Minibinder variants against a DUF1902 domain-containing protein

A tryptophan set in a strand marks the binding site on this DUF1902 domain-containing protein from Bacillota. Further aromatic side chains lie on nearby strands, loops and helices, alongside a pair of glutamates. All structures and binding effects described here were computed, and none was measured.

Target sequence: MRGVRMDLRLVHDGRQWIASNDSIVAGGTSLEELEENVKKAVAATGRFAVGTKVTVRMRFDYDTFPNAAWYRQYMPYYFDHLLSFEVGS

The starting design was a 92-residue helical minibinder: SEKKEMYALLGEYLKKIKKEFKKILKANPNAELDDKEFFDALFKLKDEFQKDLEKKFPGSKNKKTQKTLISELVLLGLVILKKVVEENKKAQ

Structure prediction before any mutation:
């Protein structure tokens, strides 16, 4: 079964995680809560049929860090949070 | 619950990370966010957290939660690092 890939920008505003792109925005006080709200936001778009497998890549936003390219080069897979799920089950 | 205990353990390790970052800054007040010593400390504590999770919750059905918490520890560790380095620069 083929899947859909989606990228979200991930930030922490001091209170919660926020994951967003041009299509969706979701928040959560933990990554687990964020995951549930991302699933809901993706389903709410209506863009994907029930049973579609979605892989969301939440990329930590380094814009506030010096040498952001260095961080990405040094630890790329620790800075991506991956979520896989099936729409609507 | 088991999840509540796992989140409590995350909180304990976040405190350890913050302490270690402050210790590094005390020894080297000019350390910057990209100083390797911060990452060495973060990943050492990440490895210890992962082992502690496996030790305290063997055979857990919450394996996905464990992976998510390890990821969250690293990412919150970076958030903490930025905060403590900025606070240190203000104090100078």
């Amino acid at each position: 079964m083929r899947g859909v890939r989606m990228d979200l920008r991930l930030v922490h505003d001091g209170r919660q995680w926020i994951a967003s792109n041009d299509s969706i925005v979701a928040g959560g006080t933990s990554l687990e809560e964020l995951e549930e709200n991302v699933k809901k936001a993706v389903a709410a778009t209506g863009r994907f049929a029930v049973g579609t497998k979605v892989t969301v890549r939440m990329r930590f936003d380094y814009d506030t860090f010096p040498n952001a390219a260095w961080y990405r080069q040094y630890m790329p897979y620790y800075f991506d949070h991956l979520l896989s799920f099936e729409v609507g089950s | 619950s088991e999840k509540k205990e796992m989140y409590a353990l995350l909180g304990e390790y976040l405190k350890k990370i913050k302490k270690e970052f402050k210790k590094i800054l005390k020894a080297n007040p000019n350390a910057e966010l990209d100083d390797k010593e911060f990452f060495d400390a973060l990943f050492k504590l990440k490895d210890e957290f992962q082992k502690d999770l496996e030790k305290k919750f063997p055979g857990s059905k919450n394996k996905k939660t464990q992976k998510t918490l390890i990821s969250e520890l690293v990412l919150l560790g970076l958030v903490i690092l930025k905060k403590v380095v900025e606070e240190n620069k203000k104090a100078q």

Its third helix ran across target L31, W17, F60, F65 and F79. Its second helix and the preceding loop met the target's stretch from F65 to Y78, while its first helix reached target S30 and E32. Each variant was made from the incumbent, the best design up to that point, and compared with it. Mutations always refer to the binder.

Variant 1. K82S was predicted to weaken binding. Binder K82, on the third helix, had rested against target loop residues T64 and F65, and the shorter serine kept only F65. Elsewhere, binder F39 left target Y74 and binder S71 lost its hydrogen bond to target H81. Serine probably lacked the reach of lysine's long carbon chain. The starting design remained the incumbent.

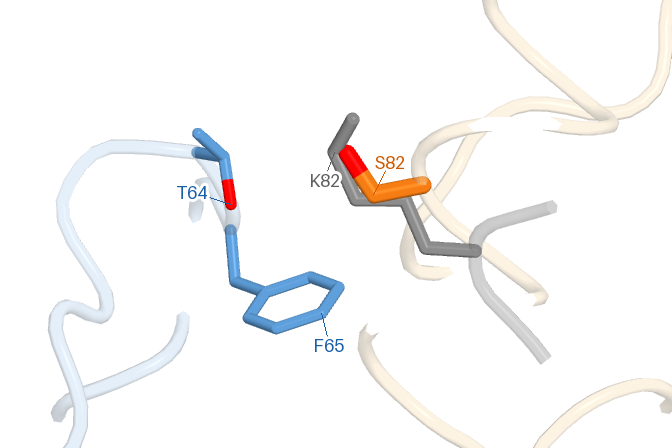
K82S beside target T64 and F65, with the old side chain in gray, the new one in orange and target residues in blue. Only one of the repeated predictions is pictured each time, with dashes for its possible hydrogen bonds; the description keeps to bonds found in a majority of the models.

Variant 2. With Y7H+K46L+E72I, predicted affinity decreased sharply, and the model could not place the binder reliably. All three original side chains had made hydrogen bonds: Y7 to target E32, K46 to target Y78, and E72 to target W17 and the backbone of L31. Leucine and isoleucine side chains cannot form such bonds, which suggested a cause without singling out a mutation. The variant was dropped.

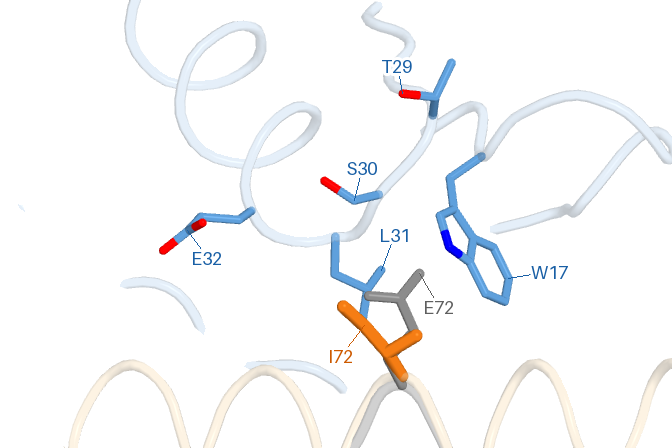
E72I laid onto the earlier design's pose, near target W17, T29, S30, L31 and E32.

Variant 3. L33P+T68L+L78I was expected to be a stronger binder. In the binder's loop, P33 kept the contact with target F65 and the backbone hydrogen bond to Y71, but gave up P66. On the third helix, L68 lay against target E32 and E35, whereas threonine had met L31; leucine may have covered the carbon portions of those glutamates. I78 retained the aromatic partners of leucine, target F60, F65 and F79. Binder S71 lost its hydrogen bond to target H81. No mutation could be credited alone, and all three passed into the new incumbent.

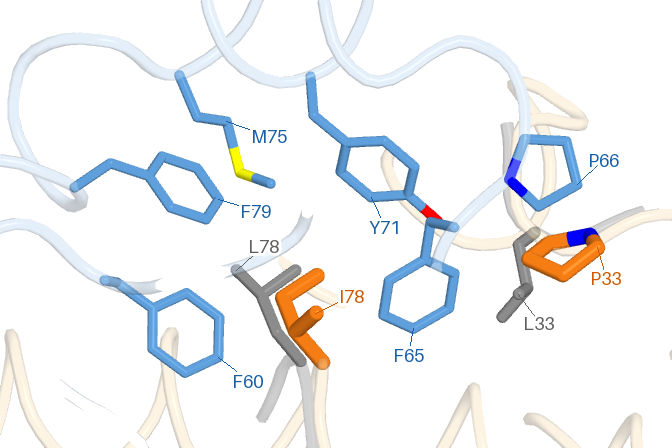
L78I and L33P among target F60, F65, P66, Y71, M75 and F79.

Variant 4. D34W+L68N+L75F was much less likely to bind, by the model. In the loop, W34 added target P66 and a backbone hydrogen bond to Y71 to the existing N67 contact. N68 traded leucine's packing for a hydrogen bond to target E35. F75, on the third helix, kept target W17, F60 and F79 and also reached L31 and Y78. These added contacts did not explain the loss, although crowding by the larger rings or removal of L68 might have. None of the mutations was kept.

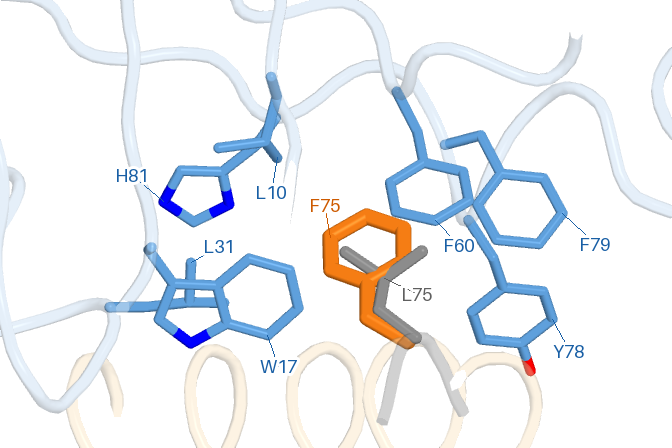
L75F surrounded by target L10, W17, L31, F60, Y78, F79 and H81.

Variant 5. Y7H+D34L+S71I left predicted affinity about the same. H7 lost tyrosine's hydrogen bond to target E32 and only grazed S30. L34 moved from target N67 to P66 and Y71, with a backbone hydrogen bond to the latter, and I71 settled against target L31 and Y78, which serine had scarcely reached. Binder L75 also gained target Y78, while binder K46 lost its hydrogen bond to that ring. Gains and losses may have cancelled, and the incumbent stood.

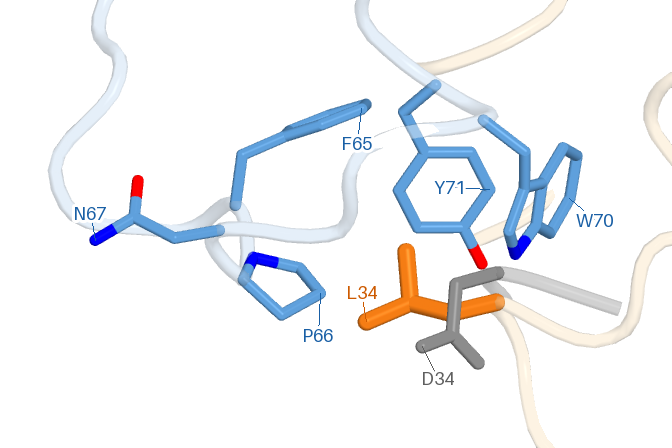
D34L near target F65, P66, N67, W70 and Y71.

Variant 6. P33L, which restored the starting residue, was predicted to leave binding essentially unchanged. Leucine touched target P66 in place of F65, the backbone hydrogen bond to target Y71 persisted, and binder I78 lost target F60. Either side chain seemed acceptable in this loop, so the gain in variant 3 more probably came from T68L, L78I or both. Proline stayed in the incumbent.

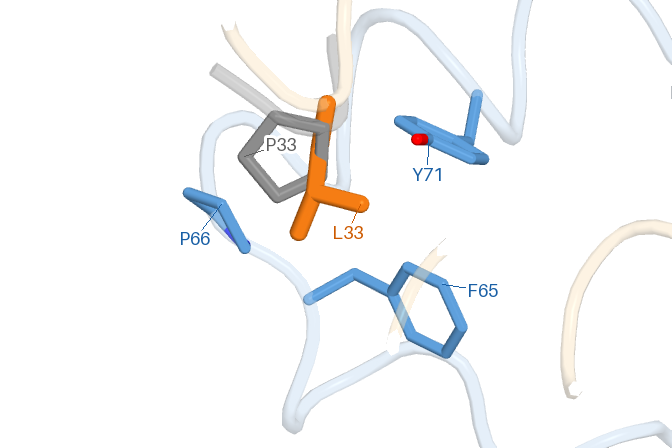
P33L beside target F65, P66 and Y71.

Variant 7. K67E was about as likely to bind as the incumbent, by the model. Although this position lay on the third helix, neither lysine nor glutamate made lasting contact with the target. That was probably why reversing its charge mattered so little. The mutation was not adopted.

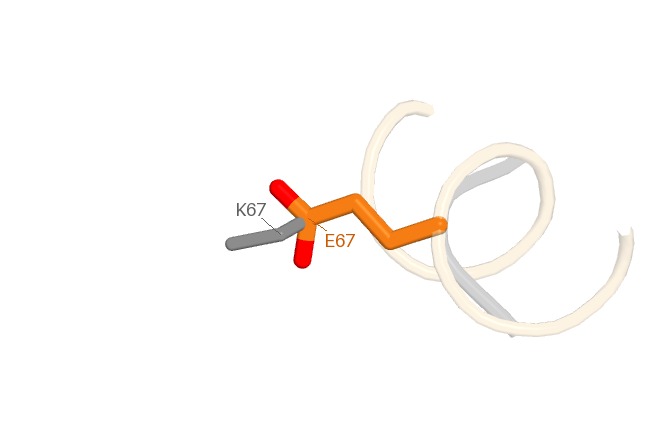
K67E, with no target residue close enough to be drawn.

Variant 8. Y7H+F43M+E72I was expected to be a far weaker binder, and no dependable binding arrangement emerged. Besides altering Y7 and removing E72's hydrogen bonds, it took away F43, a second-helix ring that had lain against target Y74, M75 and Y78. Y7H had been tolerated within variant 5, so suspicion fell more on E72I, shared with variant 2, although F43M could have contributed. The incumbent was retained.

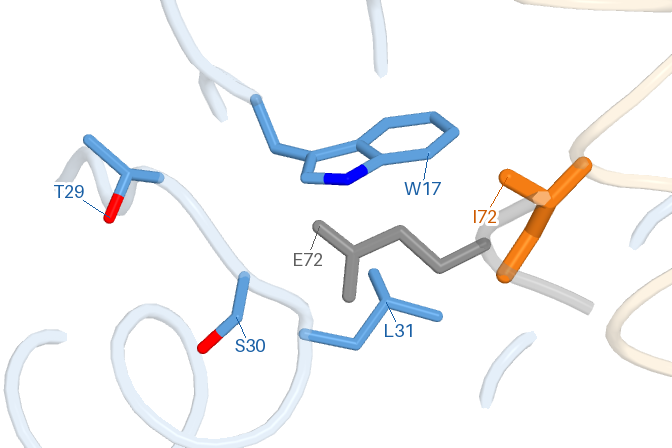
E72I near target W17, T29, S30 and L31.

Variant 9. Predicted affinity decreased with K3I. Binder K3, near the start of the first helix, had formed a salt bridge with target E32, whereas isoleucine only brushed that glutamate. With no other contact changes noted, the missing charge pair was the likely cause. Lysine was kept.

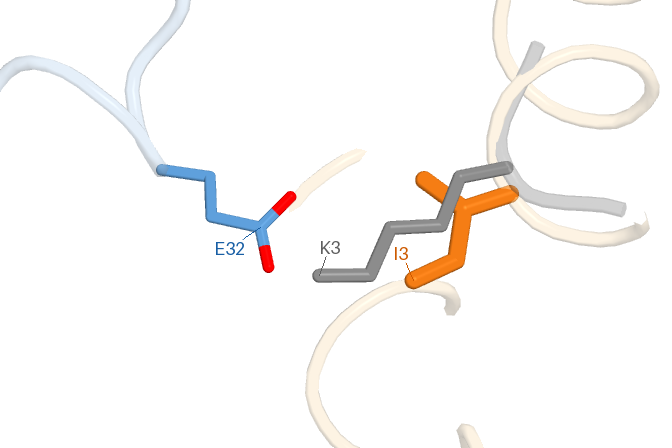
K3I beside target E32.

Variant 10. E72K was predicted to weaken binding greatly, leaving the binder without a trustworthy position on the target. Binder E72 had nestled against target W17, S30 and L31, hydrogen bonding to W17 and the L31 backbone. A carboxylate can accept bonds from both an indole NH and a backbone NH, while lysine's charged amine can only donate. This single mutation showed how much the model depended on E72, and a missing acceptor would also fit the isoleucine variants. Glutamate stayed.

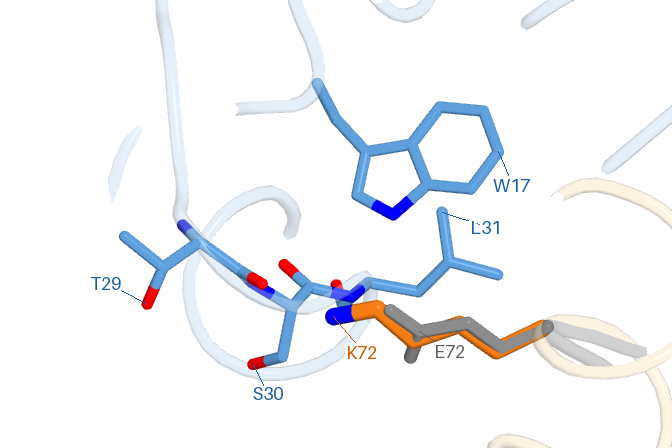
E72K laid onto the earlier design's pose, near target W17, T29, S30 and L31.

Variant 11. By the model, F39V+L68F+E72L was far less likely to bind, and its placement was again uncertain. V39 removed the ring that had met target W70, Y71 and Y74, and F68 put more bulk where leucine had met target E32 and E35. L72, like the other replacements there, offered no side-chain acceptor. That alone might have accounted for the result, so little could be inferred about the other two mutations. All were discarded.

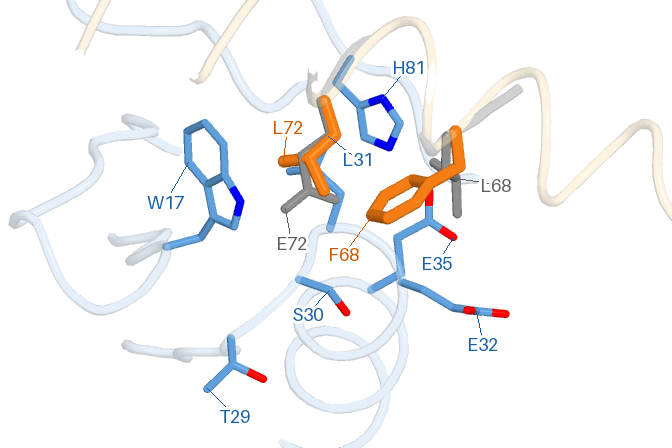
E72L and L68F laid onto the earlier design's pose, with target W17, T29, S30, L31, E32, E35 and H81.

Variant 12. F39Q+K64H+L76I brought a large decrease in predicted affinity. On the second helix, Q39 kept target W70 and hydrogen bonded to Y74, but no longer packed against Y71 or Y74. H64 replaced lysine's salt bridge to target E35 with a hydrogen bond, while removing a positive charge near target K39. I76 kept target W17 but lost H12. The binder's P33 backbone bond shifted from target Y71 to W70, binder I78 lost target F60, and binder K82 lost target F65. New contacts from binder K3 and L42 apparently could not offset the thinner aromatic packing, though no mutation was isolated. The incumbent held.

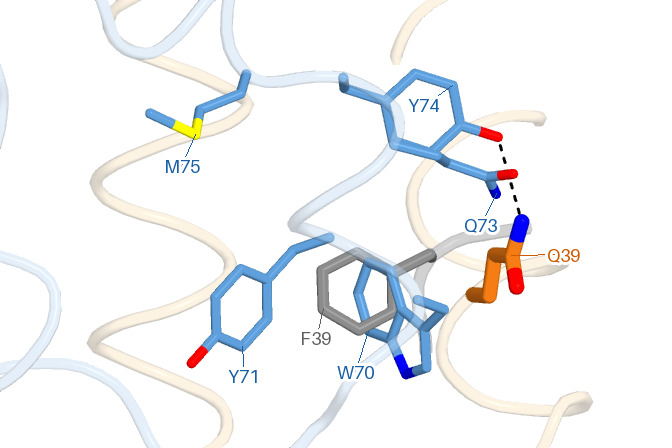
F39Q among target W70, Y71, Q73, Y74 and M75.

Variant 13. Y7Q+D34Q+K82G was expected to be a weaker binder. Q7 lost target S30 and the hydrogen bond to E32, and Q34 moved from target N67 to W70. G82 gave up lysine's hydrogen bond to target T64 and most of its contact with F65. Binder L68 gained target L31, but binder F39, K46 and K64 lost their links to target Y71, Y78 and E35, respectively. The result was consistent with variant 1, although the blame could not be assigned to K82G alone. The variant was set aside.

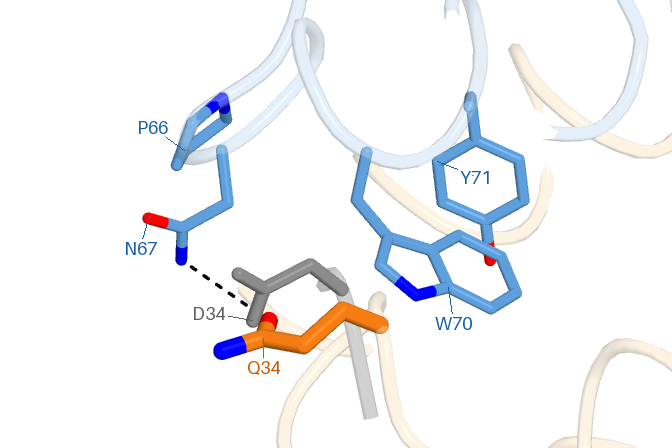
D34Q near target P66, N67, W70 and Y71.

Variant 14. S71T was predicted to strengthen binding. Serine, in the middle of the third helix, had made only glancing contact with target L31 and Y78, and threonine sat against both. Its extra methyl group probably filled a small hydrophobic gap while preserving the hydroxyl. Isoleucine had reached the same residues in variant 5, where the accompanying mutations may have masked a benefit. This variant became the incumbent.

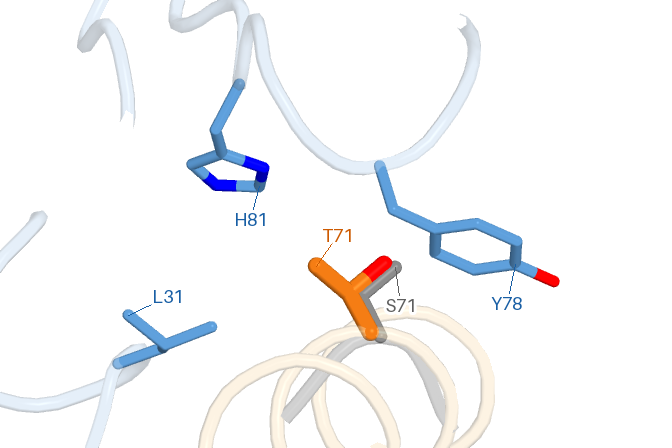
S71T beside target L31, Y78 and H81.

Variant 15. S1M+I78L+K82I was less likely to bind, by the model. Neither residue at position 1 engaged the target consistently. L78 kept target F60, F65 and F79 and added Y71, while I82 touched target F65 instead of T64. Binder L75 lost target F79. Replacing K82 and reversing L78I were both plausible causes, and this variant could not separate them. It was not carried forward.

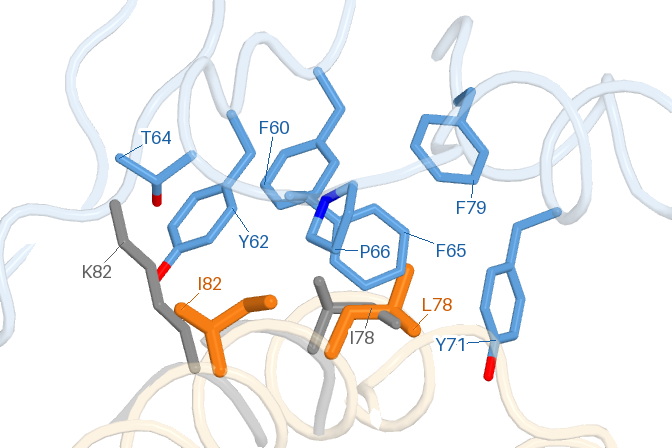
I78L and K82I with target F60, Y62, T64, F65, P66, Y71 and F79.

Variant 16. With K82F, predicted affinity decreased. The ring left target T64 for F65, N67 and A68. Binder D34, I70 and V74 gained contacts elsewhere, but binder K36 lost target W70 and binder F43 lost target Y74 and Y78. The bulky group may have shifted the binder at the expense of its second helix. As with the smaller replacements, the T64 contact disappeared, and lysine was retained.

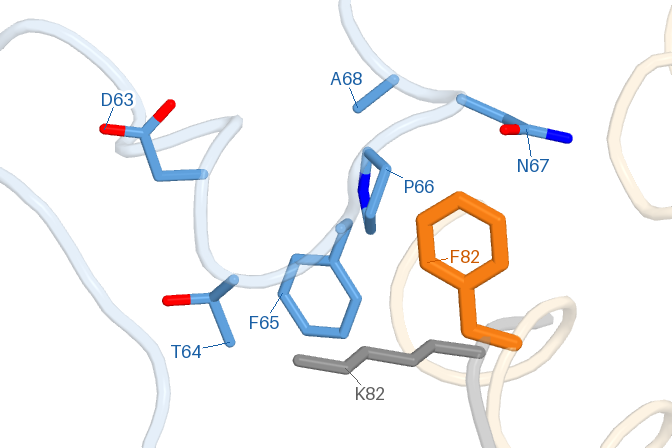
K82F near target D63, T64, F65, P66, N67 and A68.

The best design overall was variant 14, carrying L33P+T68L+S71T+L78I. It was expected to be a much stronger binder than the starting design, and its interface was modelled with confidence.

Final sequence: SEKKEMYALLGEYLKKIKKEFKKILKANPNAEPDDKEFFDALFKLKDEFQKDLEKKFPGSKNKKTQKLLITELVLLGIVILKKVVEENKKAQ

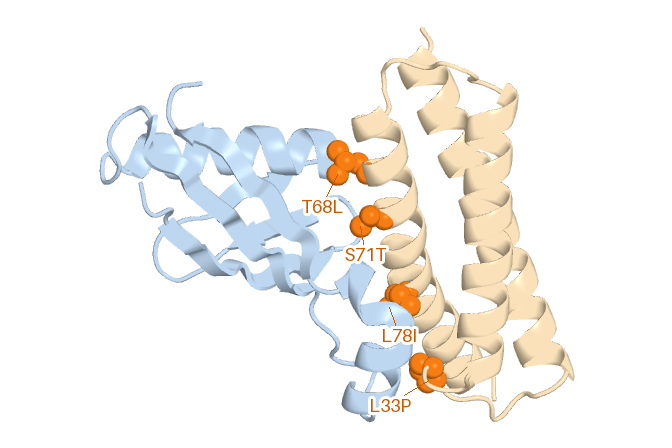
The final complex, with the target in pale blue, the binder in pale orange and side chains that differ from the start as orange spheres.

Above all, the predictions favored glutamate at binder position 72, hydrogen bonded to target W17 and the L31 backbone. Every variant with a hydrophobic or positive residue there lost its reliable placement. Single mutations also supported lysine at position 3 to pair with target E32, threonine at 71 against target L31 and Y78, and lysine at 82 to reach target T64.

The favored design covered the surrounding surface with hydrophobic side chains, though the evidence for these came from combined mutations. Binder L75, L76 and I78 lay over target W17, F60, F65 and F79, and binder L68 rested on target E32 and E35. The rings of binder F39 and F43 met the target's W70, Y71, Y74 and Y78. Positions 33 and 67 tolerated the substitutions tried singly. The predictions argued against giving up E72, K3 or K82, and for caution with added bulk: variants with new large rings at 34, 68, 75 or 82 all had lower predicted affinity, even where those rings touched more of the target.